Designing a minibinder for a Robertkochia four helix bundle protein

The binder covers a helical stretch of this bundle where hydrophobic side chains lie among charged and polar ones. All structures and outcomes here are model predictions, and none has been checked by experiment.

Target sequence: MANYHTDYKALPIWKSSLELVQAVYKLLSILPSPEEFHLSALIKKTVVQVPAHIAKGSKKAGNDQEFIQYLDQANSYLYALKAQLSILSDLGLKTPRRIIDNHIKPLRLQIFITKRMMEKTRFDDIS

Starting 63-residue binder: MILRVIVEMPDGDRYSADVEISSEAFRAALGNPDIVEVIIYAETDNPKEAVKDALEEVADLLD

Backbone model:
């Protein structure tokens, strides 16, 4: 019987997604006004979905197509997060730009590469 | 560093383009390689257009 458990915690995309979560929570913890609490709550909900979907996808390691679908969902949350953080940046907070440039964009590139490597495996199996 | 986007056809033909990545964050996220190759396996009537589409996707990621 195949071992369903995978070591997703060793994946670079998992590690990068945790760094993103930590950076976002740190940013939100030092915001100067509680009047932004609704946006902060929304941002927190959005960012935790990124590692959650990476983890869900890794449980399907024997099914690359399902893993790719979960990575696509993680990408959708990254896009939404970027938009939410851009609202903060429009309010004059430069720290959100650093999170976008140093965490979100590199993670999206890592996910893109990971998806293509998984597609190669399927293609080789057909031949 | 260079990100090399390659479209490989079923017969093994390859069509590629390079993207220069200068950002320290992108390089660090990929382990600071000199070259990263991303291979896309495609059945298409127009592999050069597939490379262009992949480059546009990469450009969106880098922006």
């Amino acid at each position: 019987m195949a071992n369903y458990h995978t070591d997703y915690k060793a994946l670079p995309i998992w590690k990068s997604s945790l760094e993103l979560v930590q950076a976002v929570y740190k940013l939100l913890s030092i915001l100067p006004s509680p009047e932004e609490f609704h946006l902060s709550a929304l941002i927190k909900k959005t960012v935790v979905q990124v590692p959650a979907h990476i983890a869900k996808g890794s449980k399907k390691a024997g099914n690359d197509q399902e893993f790719i679908q979960y990575l696509d969902q993680a990408n959708s949350y990254l896009y939404a997060l970027k938009a939410q953080l851009s609202i903060l940046s429009d309010l004059g907070l430069k720290t959100p730009r650093r999170i976008i440039d140093n965490h979100i964009k590199p993670l999206r590139l890592q996910i893109f590469i990971t998806k293509r490597m998984m597609e190669k495996t399927r293609f080789d199996d057909i031949s | 560093m260079i990100l090399r986007v390659i479209v490989e056809m079923p017969d093994g033909d390859r069509y590629s383009a390079d993207v220069e990545i200068s950002s320290e964050a992108f390089r660090a996220a990929l382990g600071n390689p000199d070259i990263v190759e991303v291979i896309i396996y495609a059945e298409t009537d127009n592999p050069k257009e597939a490379v262009k589409d992949a480059l546009e996707e990469v450009a969106d990621l880098l922006d």

Each mutant is made from, and compared with, the best design so far, called the incumbent. Replaced residues belong to the binder, and the partners they touch belong to the target.

Ala25 touches the target's Asn102, and Asp63 forms a backbone hydrogen bond with Lys105. Is the mutant with Ala25Leu and Asp63Trp predicted to help or harm binding? Result: Harm, and the starting design stays. No reliable pose emerges, so new contacts are unknown; either larger side chain might crowd this polar end of the site.

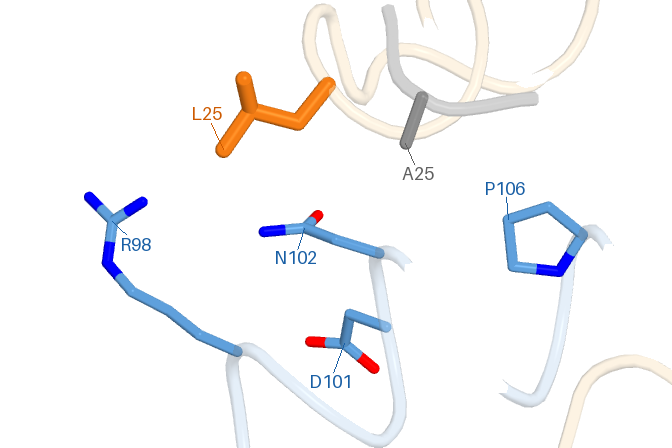
Ala25Leu near target Asn102 and Pro106, with the old side chain gray, the new one orange and target residues blue. The close-ups each come from a single predicted structure, whose polar contacts are dashed; the description keeps to bonds found in a majority of the models.

Ala29 touches Gln110 and makes a backbone hydrogen bond to it, while Val38 meets Phe112, Ile113 and Arg116. Are Ala29Phe and Val38Tyr predicted to strengthen or weaken binding? Result: To weaken it greatly. The binder's placement becomes uncertain, perhaps because rings do not fit these close contacts.

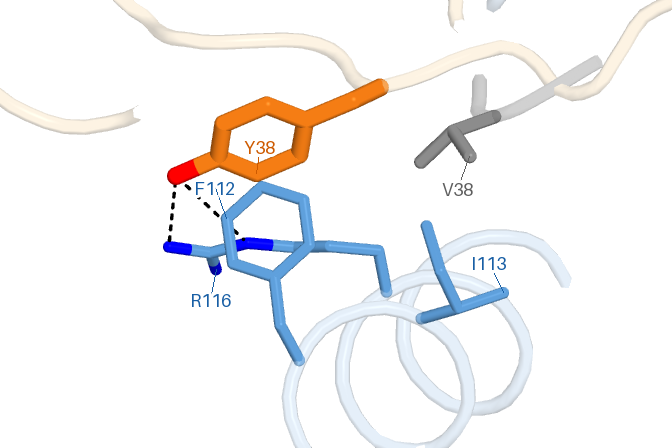
Val38Tyr with target Phe112, Ile113 and Arg116.

Val58 and Leu61, on the binder's second helix, both rest against Phe112, and Leu61 also reaches Arg108 and Leu109. After Val58Ser and Leu61Met, how well is the binder expected to bind? Result: Much less well, with no dependable pose. Polar serine and flexible methionine may cover the phenyl ring less snugly.

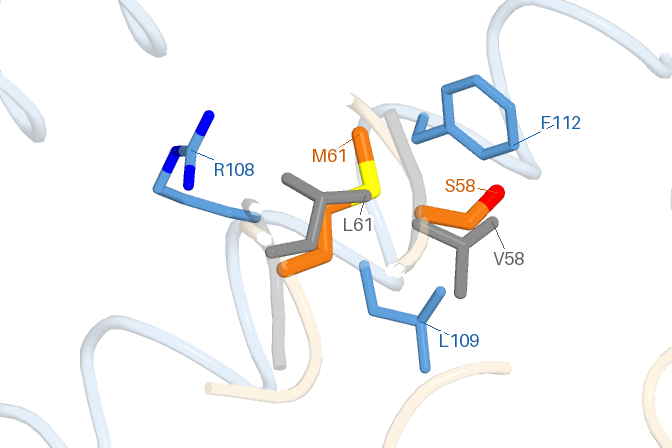
Val58Ser and Leu61Met with target Arg108, Leu109 and Phe112.

Pro10, in a loop, has no steady partner, whereas Tyr41 lies against Lys120 and Phe123. Do Pro10Leu and Tyr41Asp help or hurt predicted binding? Result: They hurt badly, leaving the pose unresolved. Aspartate offers little nonpolar surface to Phe123, and losing proline may loosen the loop.

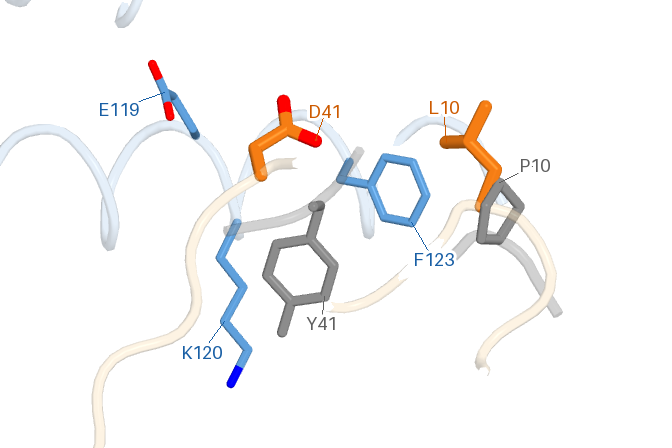
Pro10Leu and Tyr41Asp, shown with target Lys120 and Phe123.

Val36 grazes Ile113, and Leu62 brushes Lys105 and Leu109. Should Val36Leu with Leu62Trp help or harm modelled binding? Result: Harm it severely. The model cannot place this binder reliably; light contact evidently need not mean room for more bulk.

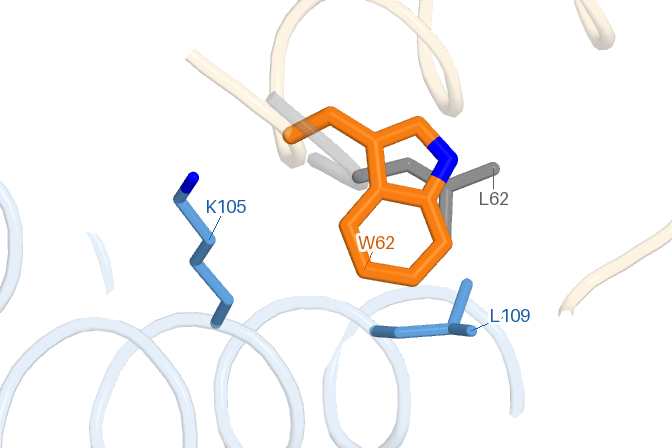
Leu62Trp with target Lys105 and Leu109.

On the binder's first helix, Phe26 covers Lys105, Pro106 and Leu109, and Leu30 touches Ile113. Are Phe26Gln and Leu30Lys predicted to strengthen or weaken binding? Result: To weaken it sharply, with no clear pose. Both replacements put polar groups against hydrophobic surface, probably sacrificing favorable burial.

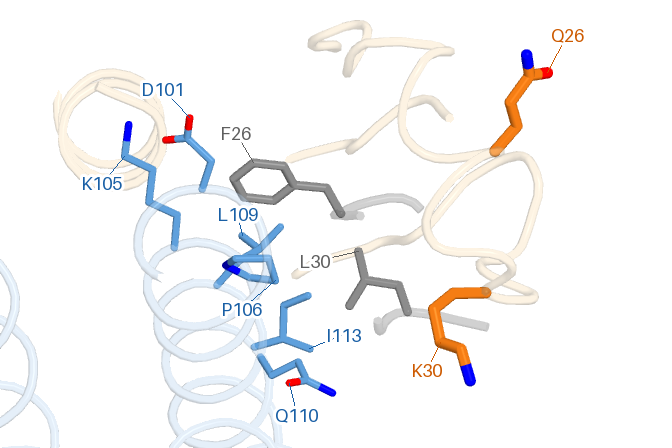
Phe26Gln and Leu30Lys with target Pro106, Leu109 and Ile113.

Tyr41 meets Lys120 and Phe123, and Val58 meets Phe112. After Tyr41Asp and Val58Ile, what is the predicted binding? Result: Weaker than before, and the arrangement is uncertain. Both mutants carrying Asp41 fall behind, suggesting that a nearby lysine is insufficient reason to use an acid, though neither isolates it.

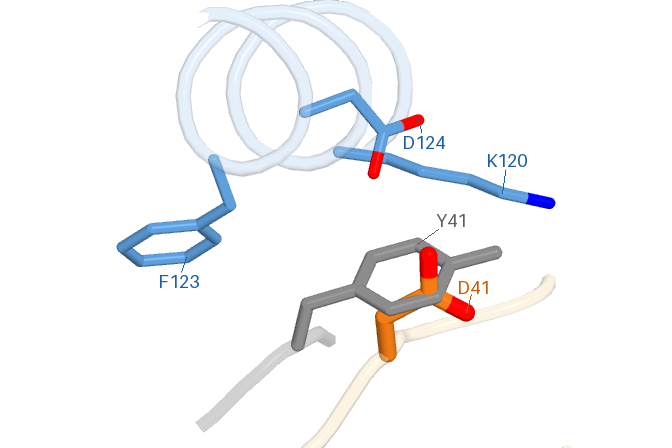
Tyr41Asp with target Lys120, Phe123 and Asp124.

Ala25 sits against Asn102, and Asp63 has its backbone bond to Lys105. Do Ala25Leu and Asp63Ala help or hurt in the model? Result: They hurt, again without a settled pose. Large and small residues at 63 both lose alongside Leu25, casting suspicion on the leucine, although both also remove a polar side chain.

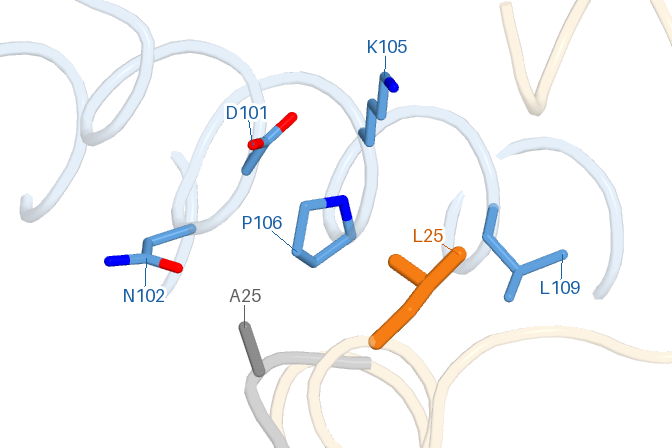
Ala25Leu with target Asn102, Lys105 and Pro106.

Ala29 lies close to Gln110, and Val36 skims Ile113. Are Ala29Phe and Val36Ile expected to help or harm binding? Result: Harm it greatly. No trustworthy complex appears. Phe29 is common to two large losses and may hold the helix too far out for its backbone bond.

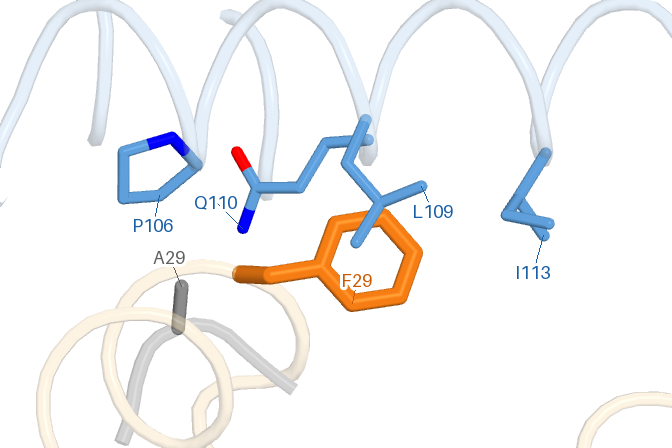
Ala29Phe with target Pro106, Gln110 and Ile113.

Leu30 touches Ile113, while Ala54 on the second helix has no steady partner. Are Leu30Phe and Ala54Glu predicted to strengthen or weaken binding? Result: To strengthen it, making this mutant the incumbent. Phe30 spans Leu109, Gln110 and Ile113, and Glu54 forms a salt bridge with Arg116. The binder's Leu3 also gains contact with Leu109, and its Leu62 a backbone hydrogen bond with Lys105. Broader burial and charge pairing are both plausible causes.

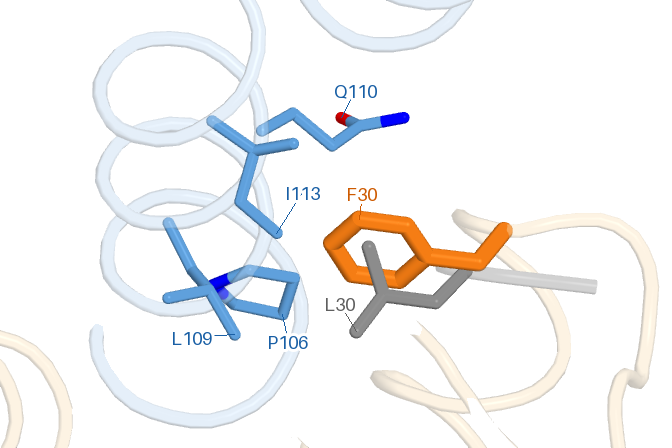
Leu30Phe with target Leu109, Gln110 and Ile113.

Leu62 and Asp63 now each have a backbone hydrogen bond with Lys105. After Leu62Ile and Asp63Asn, how well is the binder predicted to bind? Result: Better than before, and both replacements are kept. Asn63 retains its bond, while Ile62 only brushes Lys105 and Leu109. These contacts do not explain the gain.

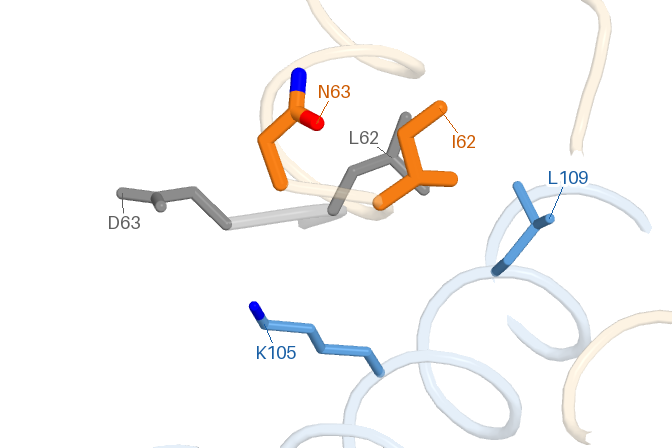
Leu62Ile and Asp63Asn with target Lys105 and Leu109.

Glu54 and Glu57 both form salt bridges with Arg116, and Glu57 also touches Phe112. Do Glu54Asp and Glu57Thr help or hurt predicted binding? Result: They hurt. Asp54 keeps its bridge and both new residues touch Phe112, but Thr57 cannot pair with the arginine. That loss may outweigh new contacts from the binder's Leu3 to Ile113 and its Val58 to Leu109.

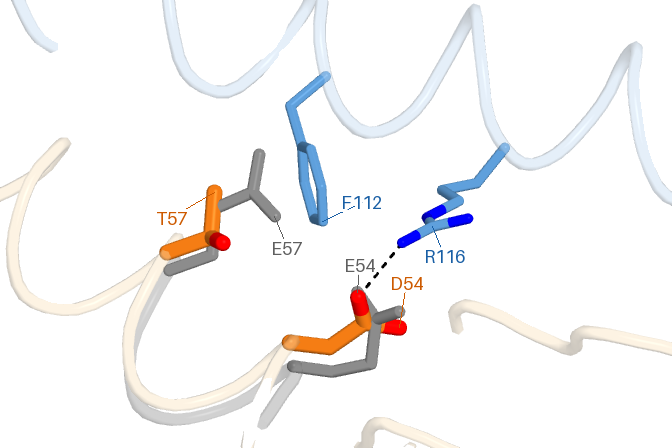
Glu54Asp and Glu57Thr with target Phe112 and Arg116.

Ala29 keeps its backbone bond to Gln110, and Val38 rests on Ile113. Should Ala29Leu and Val38Ile help or harm computed binding? Result: Harm it severely, leaving the pose in doubt. Like phenylalanine, leucine may be too large at 29, though the extra carbon at 38 could contribute.

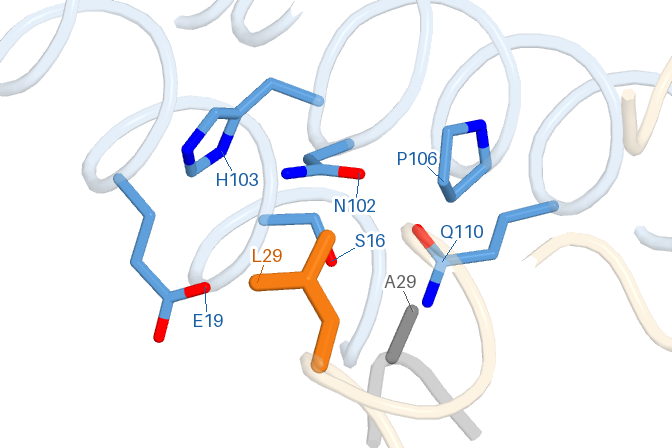
Ala29Leu with target Pro106 and Gln110.

Glu57 touches Phe112 and pairs with Arg116, while Leu61 contacts Arg108, Leu109 and Phe112. Are Glu57Met and Leu61His predicted to strengthen or weaken binding? Result: To weaken it greatly, without a credible pose. Methionine cannot form the salt bridge, and histidine probably suits the nonpolar patch poorly.

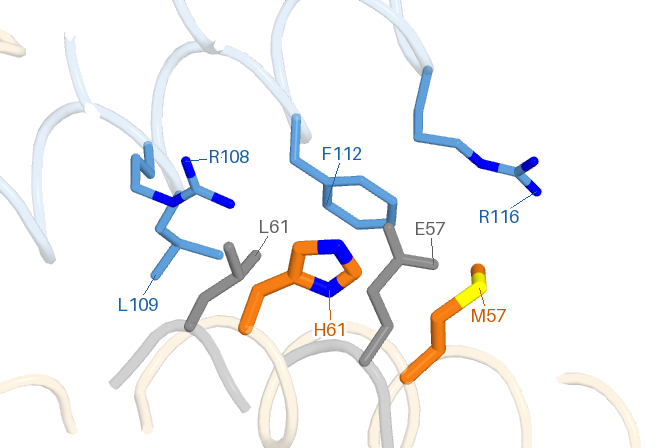
Glu57Met and Leu61His with target Arg108, Leu109, Phe112 and Arg116.

Ala25 adjoins Asn102, and Val58 adjoins Phe112. After Ala25Leu and Val58Gly, what binding is expected? Result: Far weaker, with no stable placement. Beyond the suspect leucine, glycine removes the side chain facing Phe112 and may destabilize the helix.

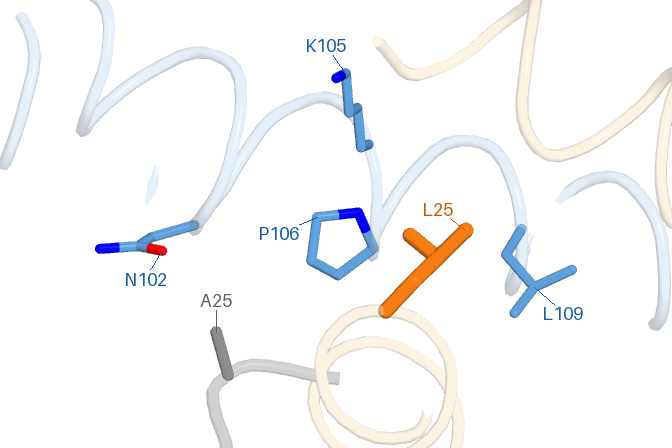
Ala25Leu with target Asn102, Lys105 and Pro106.

Pro33, in a loop, has no steady partner, and Tyr41 in the incumbent touches Lys120. Do Pro33Lys and Tyr41Leu help or hurt predicted binding? Result: They help, and the mutant becomes the incumbent. Leu41 reaches both Lys120 and Phe123, and the binder's Glu8 gains a salt bridge with Lys120. Leucine may fit this nonpolar spot better, though Lys33, which makes no lasting contact, could act indirectly.

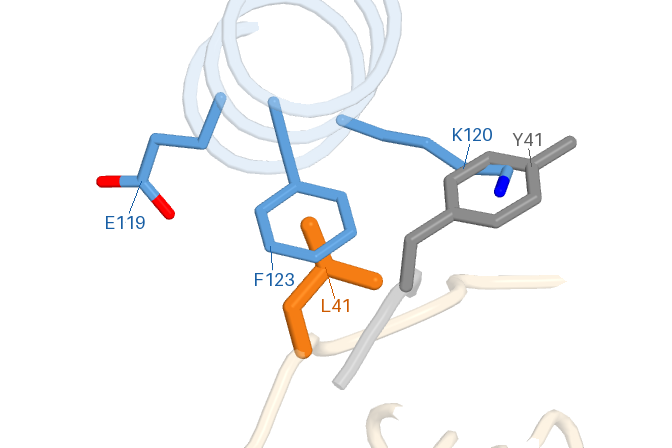
Tyr41Leu with target Glu119, Lys120 and Phe123.

Phe26 covers Lys105, Pro106 and Leu109, and Asn63 has a backbone bond to Lys105. Are Phe26Tyr and Asn63Asp predicted to help or harm binding? Result: Harm. Both positions keep their partners, but the binder shifts. Its Leu3, Glu54 and Val58 gain contacts with Ile113, Arg116 and Leu109 respectively, while its Glu8 loses the Lys120 bridge and its Val38 leaves Arg116. The added hydroxyl or the restored charge could be responsible.

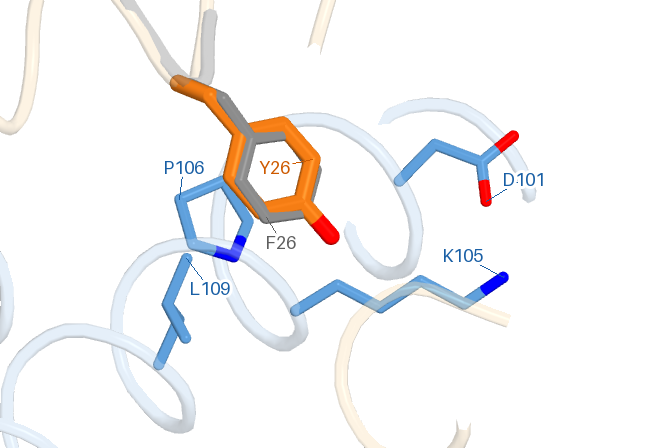
Phe26Tyr with target Lys105, Pro106 and Leu109.

Val7 on the first strand has no steady partner, and Ile39 on the third touches Lys120. Are Val7Ile and Ile39Thr predicted to strengthen or weaken binding? Result: To weaken it. Ile7 stays clear of the target and Thr39 still touches Lys120, so the contacts leave the loss unexplained.

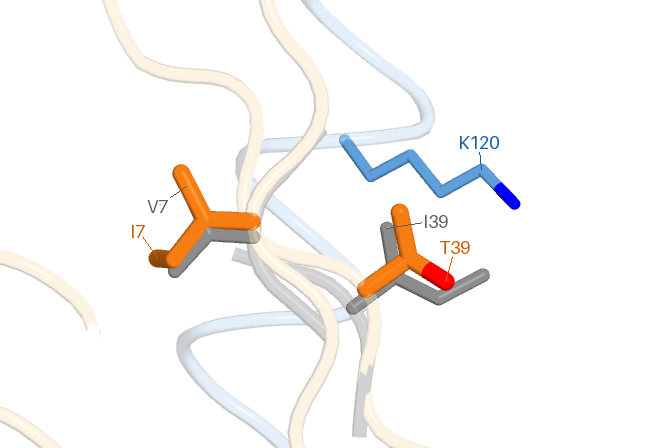
Val7Ile and Ile39Thr, shown with target Lys120.

The best design carries Leu30Phe, Pro33Lys, Tyr41Leu, Ala54Glu, Leu62Ile and Asp63Asn. Its interface is modelled with confidence, and it is predicted to bind far better than the start.

Final binder: MILRVIVEMPDGDRYSADVEISSEAFRAAFGNKDIVEVIILAETDNPKEAVKDELEEVADLIN

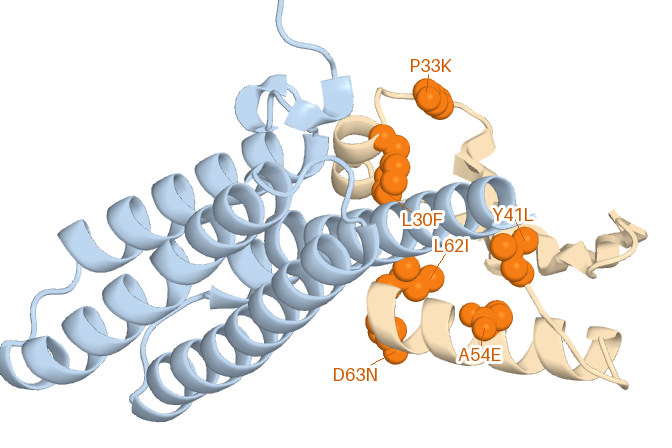
The final complex, with the target pale blue, the binder pale orange and side chains that differ from the start as orange spheres.

What does this target want? Because replacements came in pairs, single-position preferences remain inferences. The predictions favor hydrophobic cover for the target's Pro106, Leu109, Phe112 and Ile113, supplied by the binder's Phe26, Phe30, Val38, Val58 and Leu61, with Leu41 against the target's Phe123. They favor acids where they can pair with its basic residues: binder Glu54 and Glu57 for Arg116, and Glu8 for Lys120.

At binder positions 25 and 29, facing the target's Asn102 and Gln110, the predictions favor small alanines. At the tail they favor Ile62 with Asn63, keeping a backbone bond to the target's Lys105. They argue against extra bulk at binder positions 25, 29, 36 and 38, polar residues at 26, 30, 58 and 61, aspartate at 41, and losing the charge at 57.